Side-chain substitutions in a minibinder against a Theileria PRELI/MSF1 protein

The target is a PRELI/MSF1 domain-containing protein from Theileria.

Target sequence: MLFNSRKYNFDWESVTIGFWRKSPSKYLPYINNVHTINTKVLPEQKCLTVHRMYHVRFNFPYLIQKFVGNNTDFYLLEESVVDLDKRRLSYKISGVAPDYYSYDESASFEESSSPGTTDFATSIDVRIRGFGVMNKALEKFCQKAVFESLNRSNDFNAMVESISSNSR

Starting binder sequence: DDDDDKAAKAFKIILNILPIANISHGGPFAFSDEKITKLFKIFLKFFKVANKKGSKDSKKKAEKLFKKFLKIMDDD

Structure prediction before any mutation:
Amino acid sequence: MLFNSRKYNFDWESVTIGFWRKSPSKYLPYINNVHTINTKVLPEQKCLTVHRMYHVRFNFPYLIQKFVGNNTDFYLLEESVVDLDKRRLSYKISGVAPDYYSYDESASFEESSSPGTTDFATSIDVRIRGFGVMNKALEKFCQKAVFESLNRSNDFNAMVESISSNSR
Amino acid sequence: DDDDDKAAKAFKIILNILPIANISHGGPFAFSDEKITKLFKIFLKFFKVANKKGSKDSKKKAEKLFKKFLKIMDDD
Repeated sequence: MLFNSRKYNFDWESVTIGFWRKSPSKYLPYINNVHTINTKVLPEQKCLTVHRMYHVRFNFPYLIQKFVGNNTDFYLLEESVVDLDKRRLSYKISGVAPDYYSYDESASFEESSSPGTTDFATSIDVRIRGFGVMNKALEKFCQKAVFESLNRSNDFNAMVESISSNSR
Repeated sequence: DDDDDKAAKAFKIILNILPIANISHGGPFAFSDEKITKLFKIFLKFFKVANKKGSKDSKKKAEKLFKKFLKIMDDD
């Protein structure tokens, strides 16, 4: 299991709005479409629960297509809860019907004690099946590659800034 | 051969997983065609070396290839 945490230099409301508006966008080019499946307001708990489904499409370069195919398509389910009392946005993301792997993420954005900042934490579990003795090596490979990928991304901040400046 | 087919399938899984992690708080996870091709070639070597029956030499070679994979990811 992989753990990661960051502090964003945006207040919690801006991050929450950015989370809802992050797709489709130029910042996530592999997201082909996003569908809101269900929205539930729980007024007494001051919570909003939303389920979204992502369609992800990845097109492979011509030179490797004979090995990997032209493209791959897959679907992700996102379950999120905005809790206004806790000032917390939490979500879970999982793959829809993956045969050879599972991806499970649980994460949160919480208002920080430092003004104008938001605390992010995530836990990610990647399992790989069907490769025999290679399963654990591939899981470790994926976990390390995911960790390095997450540490280099600042474009959520750029997306949040863009969306906040356009809000009217 | 059979090892090449398994390596290609494993590579597709890795390229599915990496963009998912960036959906949550991500920046663009967009690699050029040249970068993806380089990553594939390095991954094939990694898979074959890591799939061999264990030796200290095979384990060290696999670790070097993985570090090269990460360097290529980080380029640009």

Nothing here is measured in an assay: the structures and all effects on binding are a model's predictions.

The first mutant is p.Ile13Val + p.Asn16Lys + p.Ser24Met, all in binder helix 1. Ile13 touches target Tyr100, Tyr101 and Phe131, Asn16 meets target Phe74, and Ser24 hydrogen-bonds to target Tyr91 and Glu105. It is expected to be a weaker binder than the parent sequence, the best design so far. Val13 keeps its partners and Lys16 adds some, but Met24 loses the serine's hydrogen bonds, a plausible cost.

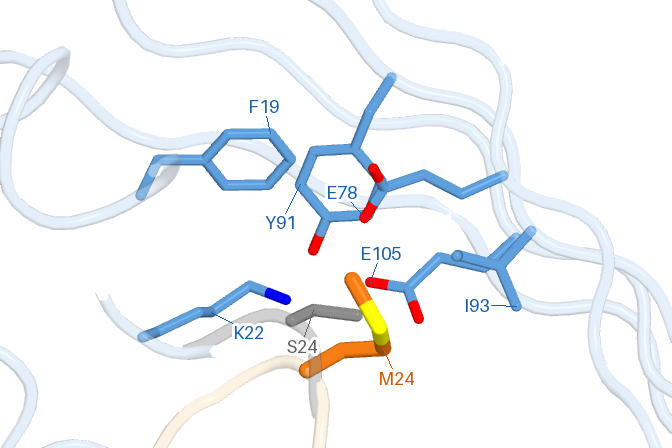
Binder p.Ser24Met, with the old side chain gray, the new one orange, and target residues including Tyr91, Ile93 and Glu105 blue. Here and below, any dashes link polar atoms that lie close in one sampled model; the text goes by what most predictions agree on, which may be fewer bonds.

In p.Lys6Tyr + p.Phe40Leu + p.Glu63Gln, the main contact replaced is Phe40 of helix 2, against target Ile64 and Phe67. Lys6 grazes target Phe131, and Glu63 has no steady partner. A weaker binder is expected. Leu40 keeps the same neighbours, but may fill this hydrophobic patch less fully than a ring.

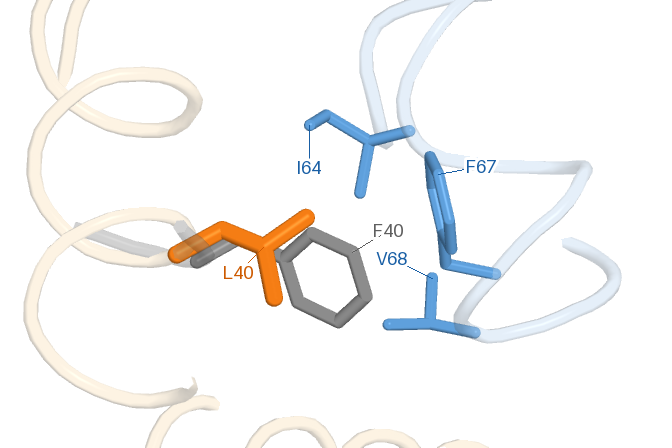
Binder p.Phe40Leu beside target Ile64, Phe67 and Val68.

Next comes p.Lys12Trp + p.Asn22Ile + p.Phe47Leu. Lys12 touches target Phe60 and the Val68 backbone, Asn22 hydrogen-bonds to target Ser149, and Phe47 of helix 2 rests against target Phe131, Met134 and Leu138. This mutant is expected to be a far weaker binder. It cannot be placed reliably on the target, so contacts offer no explanation.

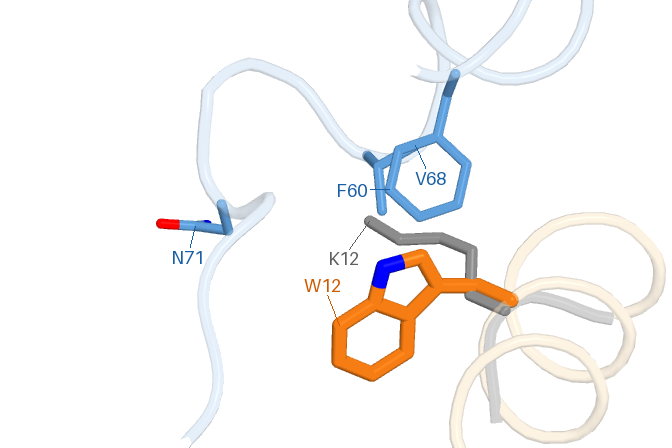
Binder p.Lys12Trp with target Phe60, Val68 and Asn71.

The mutant p.Leu15Val + p.Phe40Tyr + p.Phe66Lys alters each helix. Leu15 meets target Phe58 and Phe60, Phe40 target Ile64 and Phe67, and Phe66 target Phe141 and Lys144. The expectation is a weaker binder. Val15 and Tyr40 retain their partners, while Lys66 loses target Lys144, perhaps because the like charges repel.

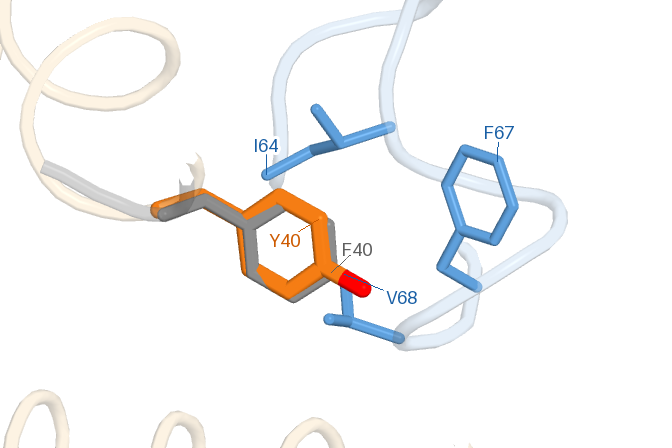
Binder p.Phe40Tyr beside target Ile64, Phe67 and Val68.

Consider p.Lys12Tyr + p.Leu18Thr + p.Glu63Asp. Lys12 contacts target Phe60 and Val68, Leu18 of helix 1 covers target Ala145 and Val146, and Glu63 lies off the interface. A much weaker binder is expected. Tyr12 gains hydrogen bonds to the target backbone at Asn71 and Asp73, but the short, polar Thr18 scarcely reaches the target. The lost hydrophobic packing may outweigh the new bonds.

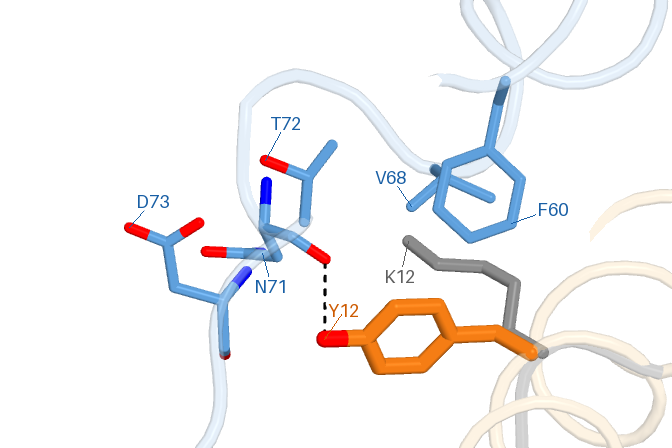
Binder p.Lys12Tyr near target Phe60, Val68, Asn71 and Asp73.

In p.Phe46Asp + p.Phe47Val + p.Met73His, the original Phe46 meets target Phe141, Phe47 meets target Phe131, Met134 and Leu138, and Met73 brushes target Ala145 and Ser149. The mutant is expected to be a far weaker binder. No dependable complex emerges, though removing adjacent aromatic rings could undermine both the interface and the binder's fold.

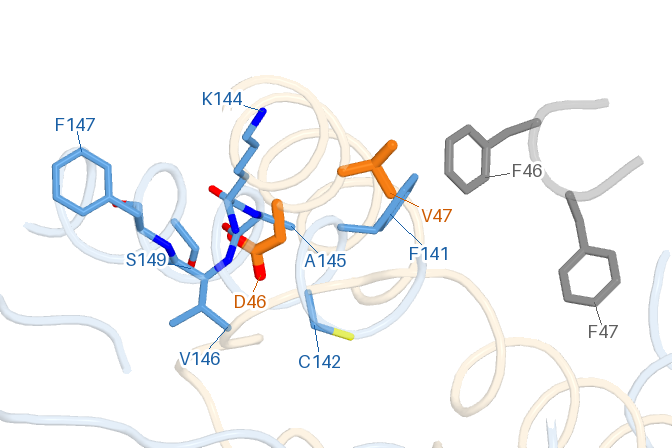
Binder p.Phe46Asp + p.Phe47Val laid onto the parent sequence's pose, with target residues including Phe141 and Ala145.

The substitutions p.Pro19Lys + p.Ala30Met + p.Phe46Arg replace a helix 1 proline against target Tyr30, a loop alanine grazing target Pro29 and Tyr30, and a ring against target Phe141. An equally good binder is expected, more or less, and the parent sequence stays. Lys19 adds target Phe58, while Met30 and Arg46 make no steady contact. The ring at binder position 46 seems dispensable, unless gains elsewhere mask its loss.

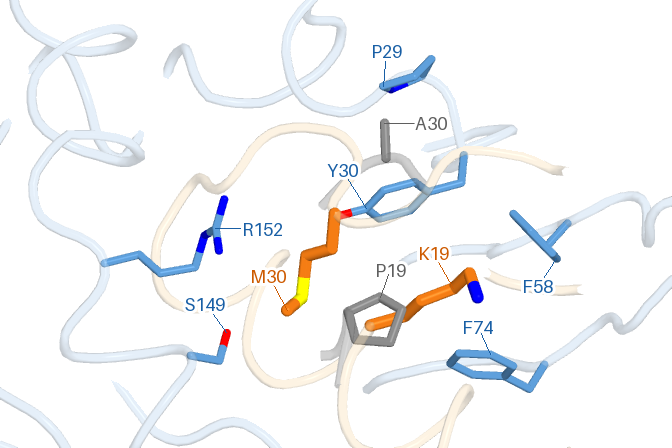
Binder p.Pro19Lys + p.Ala30Met with target residues including Pro29, Tyr30 and Phe58.

Now take p.Phe11Leu + p.Phe47Thr + p.Phe69Met. Phe11 skims target Ile64 and Val68, Phe47 spans target Phe131, Met134 and Leu138, and Phe69 of helix 3 meets target Phe141. This is expected to be a much weaker binder. Leu11 touches target Val68 and Met69 keeps its partner, but Thr47 retains only target Met134, suggesting that this patch needs a large hydrophobic group.

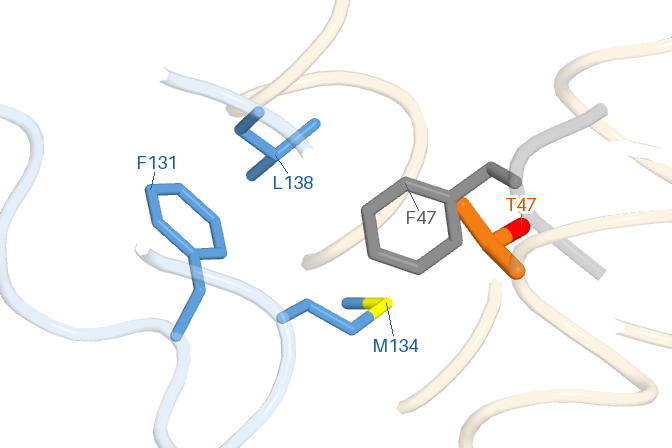
Binder p.Phe47Thr beside target Phe131, Met134 and Leu138.

The mutant p.Lys12Glu + p.Ile23Val + p.Glu63Val changes Lys12, by target Phe60 and Val68, Ile23, against target Ile31 and Tyr54, and the noncontacting Glu63. Predicted binding is about the same, so the parent sequence is retained. Glu12 hydrogen-bonds to target Thr72, and Val23 keeps its partners and adds target Leu76. A smaller branched side chain apparently suffices there.

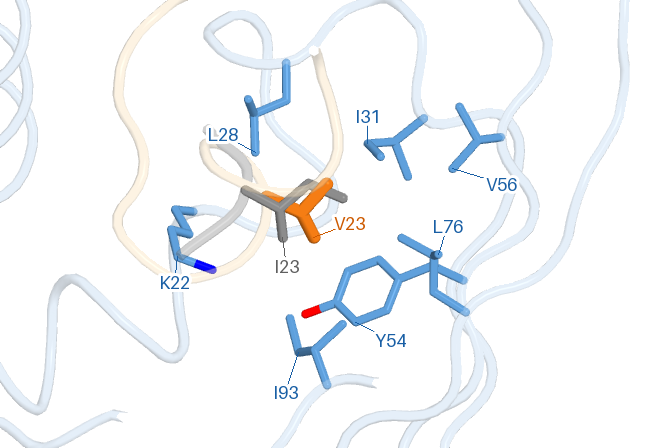
Binder p.Ile23Val among target residues including Ile31, Tyr54 and Leu76.

In p.Asp3Glu + p.Ile13Val + p.Phe46Tyr, the outgoing Asp3 has no steady contact, Ile13 sits among target Tyr100, Tyr101 and Phe131, and Phe46 meets target Phe141. The mutant is expected to be a stronger binder and becomes the parent sequence. Val13 additionally touches target Ile128, Tyr46 keeps its partner, and Glu3 stays free. Valine may fit this aromatic pocket better, but it also appears in the first mutant, predicted to be weaker, so it cannot take the credit alone.

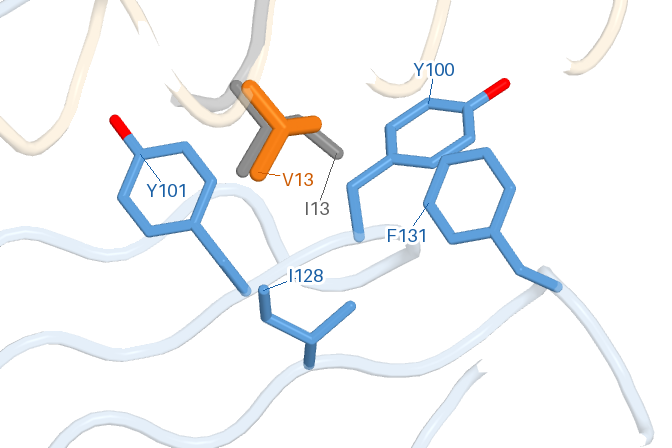
Binder p.Ile13Val among target Tyr100, Tyr101, Ile128 and Phe131.

Next is p.Asp5Lys + p.Leu18Val + p.Leu70Ile. Asp5 is off the interface, Leu18 touches target Ala145 and Val146, and Leu70 of helix 3 touches target Ala145 and Glu148. A far weaker binder is expected. Val18 hardly reaches the target, and Ile70 loses target Ala145. Both branch close to the backbone, which probably suits these helical sites less well than leucine's shape.

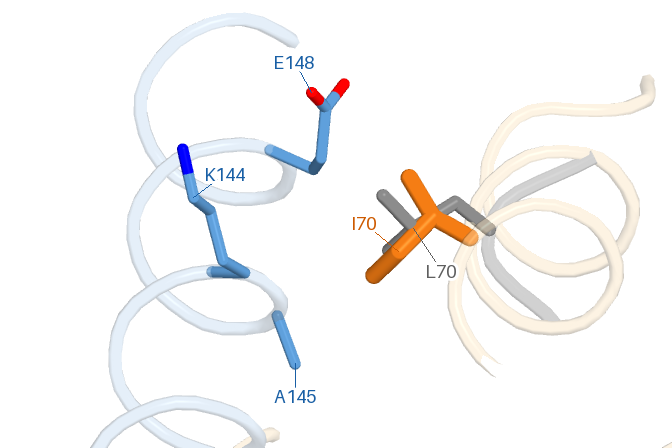
Binder p.Leu70Ile beside target Lys144, Ala145 and Glu148.

The mutant p.Lys12Ile + p.Pro19Leu + p.Phe29Ile replaces Lys12, against target Phe60, Pro19, now against target Tyr30 and Phe58, and loop residue Phe29, against target Tyr30. It is expected to be a stronger binder, and all three substitutions enter the parent sequence. Ile12 shifts to target Val68, Leu19 adds target Phe74, and Ile29 moves to target Ser149 and Arg152. Leucine plausibly fills the aromatic patch and favors the helix more than proline does, though its contribution is not isolated.

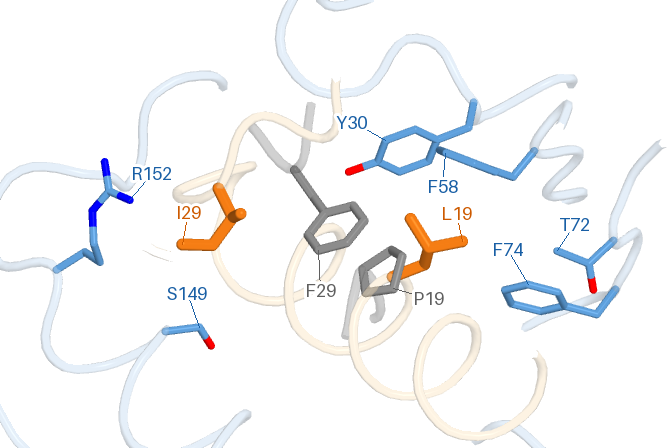
Binder p.Pro19Leu + p.Phe29Ile with target Tyr30, Phe58, Phe74, Ser149 and Arg152.

Consider p.Ile17Thr + p.Phe66Gln + p.Phe69Ala. Ile17 of helix 1 nestles among target Tyr101, Tyr103, Val126, Ile128 and Cys142. Both phenylalanines meet target Phe141, and Phe66 also meets target Lys144. The expectation is a weaker binder. Thr17 loses target Tyr103 and Ile128, and Ala69 barely reaches its partner. A new hydrogen bond from Gln66 to target Lys144 seemingly cannot repay the lost packing.

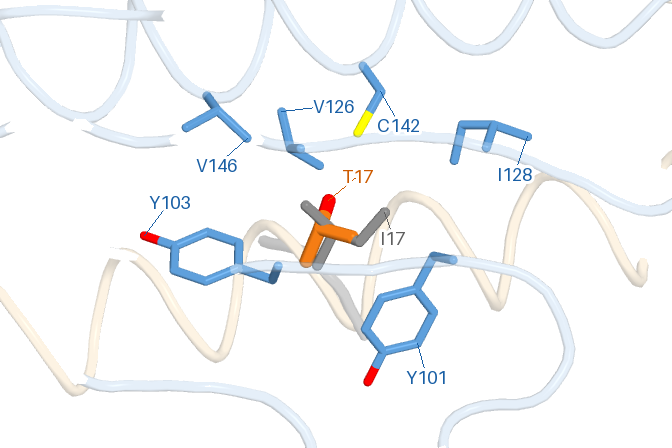
Binder p.Ile17Thr among target Tyr101, Tyr103, Val126, Ile128 and Cys142.

In p.Ile17Met + p.Leu18Tyr + p.Ala21Val, Ile17 starts in that same pocket, Leu18 on target Ala145 and Val146, and Ala21 on target Tyr103 and Val146. The mutant is expected to be a weaker binder. Met17 loses target Ile128, Tyr18 trades target Val146 for Ser149, and Val21 trades target Tyr103 for Leu150. Shape appears to matter more than added bulk along this face.

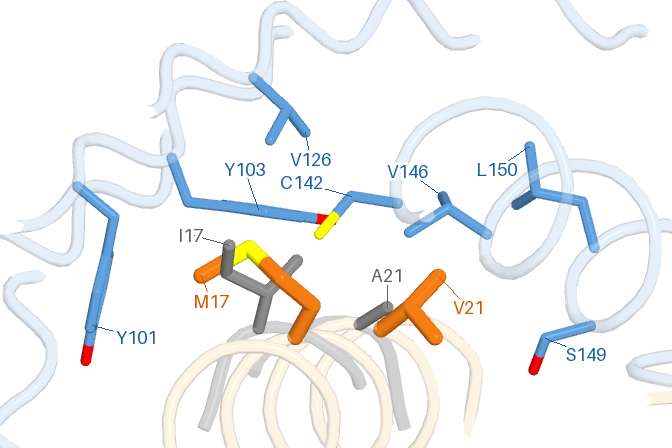
Binder p.Ile17Met + p.Ala21Val with target residues including Tyr103, Val146 and Leu150.

Now take p.Ile14Asn + p.Ile20Val + p.Leu70Val. Ile14 touches target Phe141 and Cys142, Ile20 target Phe74, Leu76, Tyr101 and Tyr103, and Leu70 target Ala145 and Glu148. A comparable binder is expected, and the parent sequence stands. Asn14 keeps its neighbours, Val20 loses target Tyr101, and Val70 loses target Ala145. This tolerance hints that binder position 18 mattered more than 70 when they changed together.

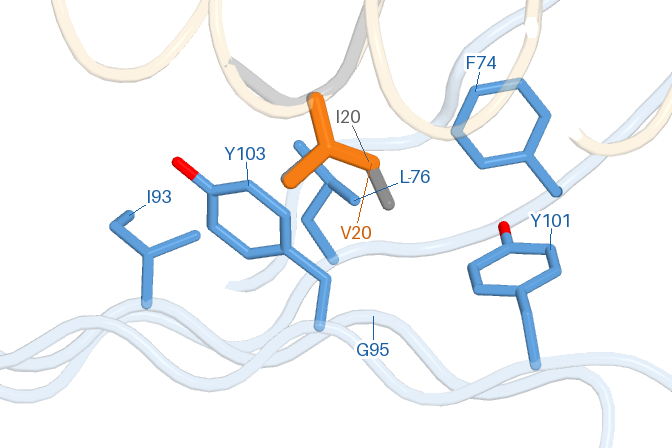
Binder p.Ile20Val among target Phe74, Leu76, Tyr101 and Tyr103.

The mutant p.Val13Ala + p.Ile29Glu + p.Phe47Val replaces Val13, among target Tyr100, Tyr101, Ile128 and Phe131, Ile29, on target Ser149 and Arg152, and Phe47, on target Met134 and Leu138. It is expected to be a weaker binder. Ala13 keeps only target Tyr101, Glu29 merely grazes target Tyr27, and Val47 has no steady contact. Reduced packing is the likely cause.

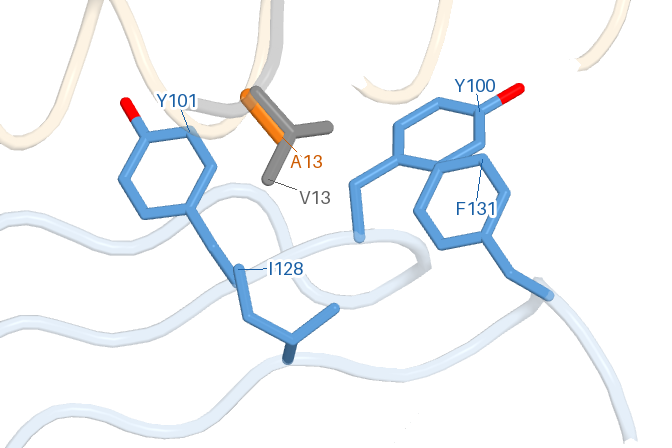
Binder p.Val13Ala among target Tyr100, Tyr101, Ile128 and Phe131.

The best design overall carries p.Asp3Glu + p.Lys12Ile + p.Ile13Val + p.Pro19Leu + p.Phe29Ile + p.Phe46Tyr. It is expected to be a far stronger binder than the starting sequence, and its interface is modelled with confidence.

Final binder sequence: DDEDDKAAKAFIVILNILLIANISHGGPIAFSDEKITKLFKIFLKYFKVANKKGSKDSKKKAEKLFKKFLKIMDDD

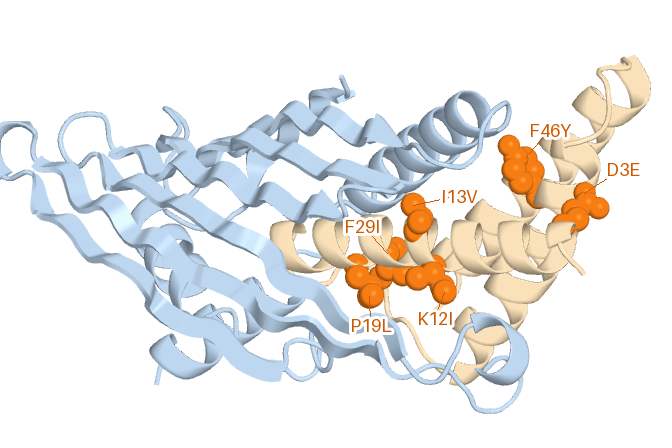
The final complex, with the target pale blue, the binder pale orange, and side chains that differ from the start as orange spheres.

For this target, the predictions favor a closely fitted hydrophobic face on binder helix 1. That means valine at 13 by target Tyr100 and Phe131, isoleucine at 17 by target Tyr101 and Tyr103, leucine at 18 on target Ala145 and Val146, and leucine at 19 among target Tyr30, Phe58 and Phe74. Binder Ser24 supplies a small hydrogen-bonding group for target Tyr91 and Glu105. On the other helices, they favor keeping phenylalanine at 40 against target Ile64 and Phe67, at 47 against target Met134 and Leu138, and at 66 and 69 around target Phe141. Isoleucines at binder positions 12 and 29 accompany a predicted gain, while 14, 20, 23, 46 and 70 tolerate some change.

The predictions argue most against replacing binder Leu18 or shrinking binder Phe47, since every such mutant is expected to be a weaker binder. Large aromatics at binder position 12 also look risky, as does trading hydrophobic packing for a hydrogen bond. Because every mutant combines substitutions, each of these preferences remains an inference.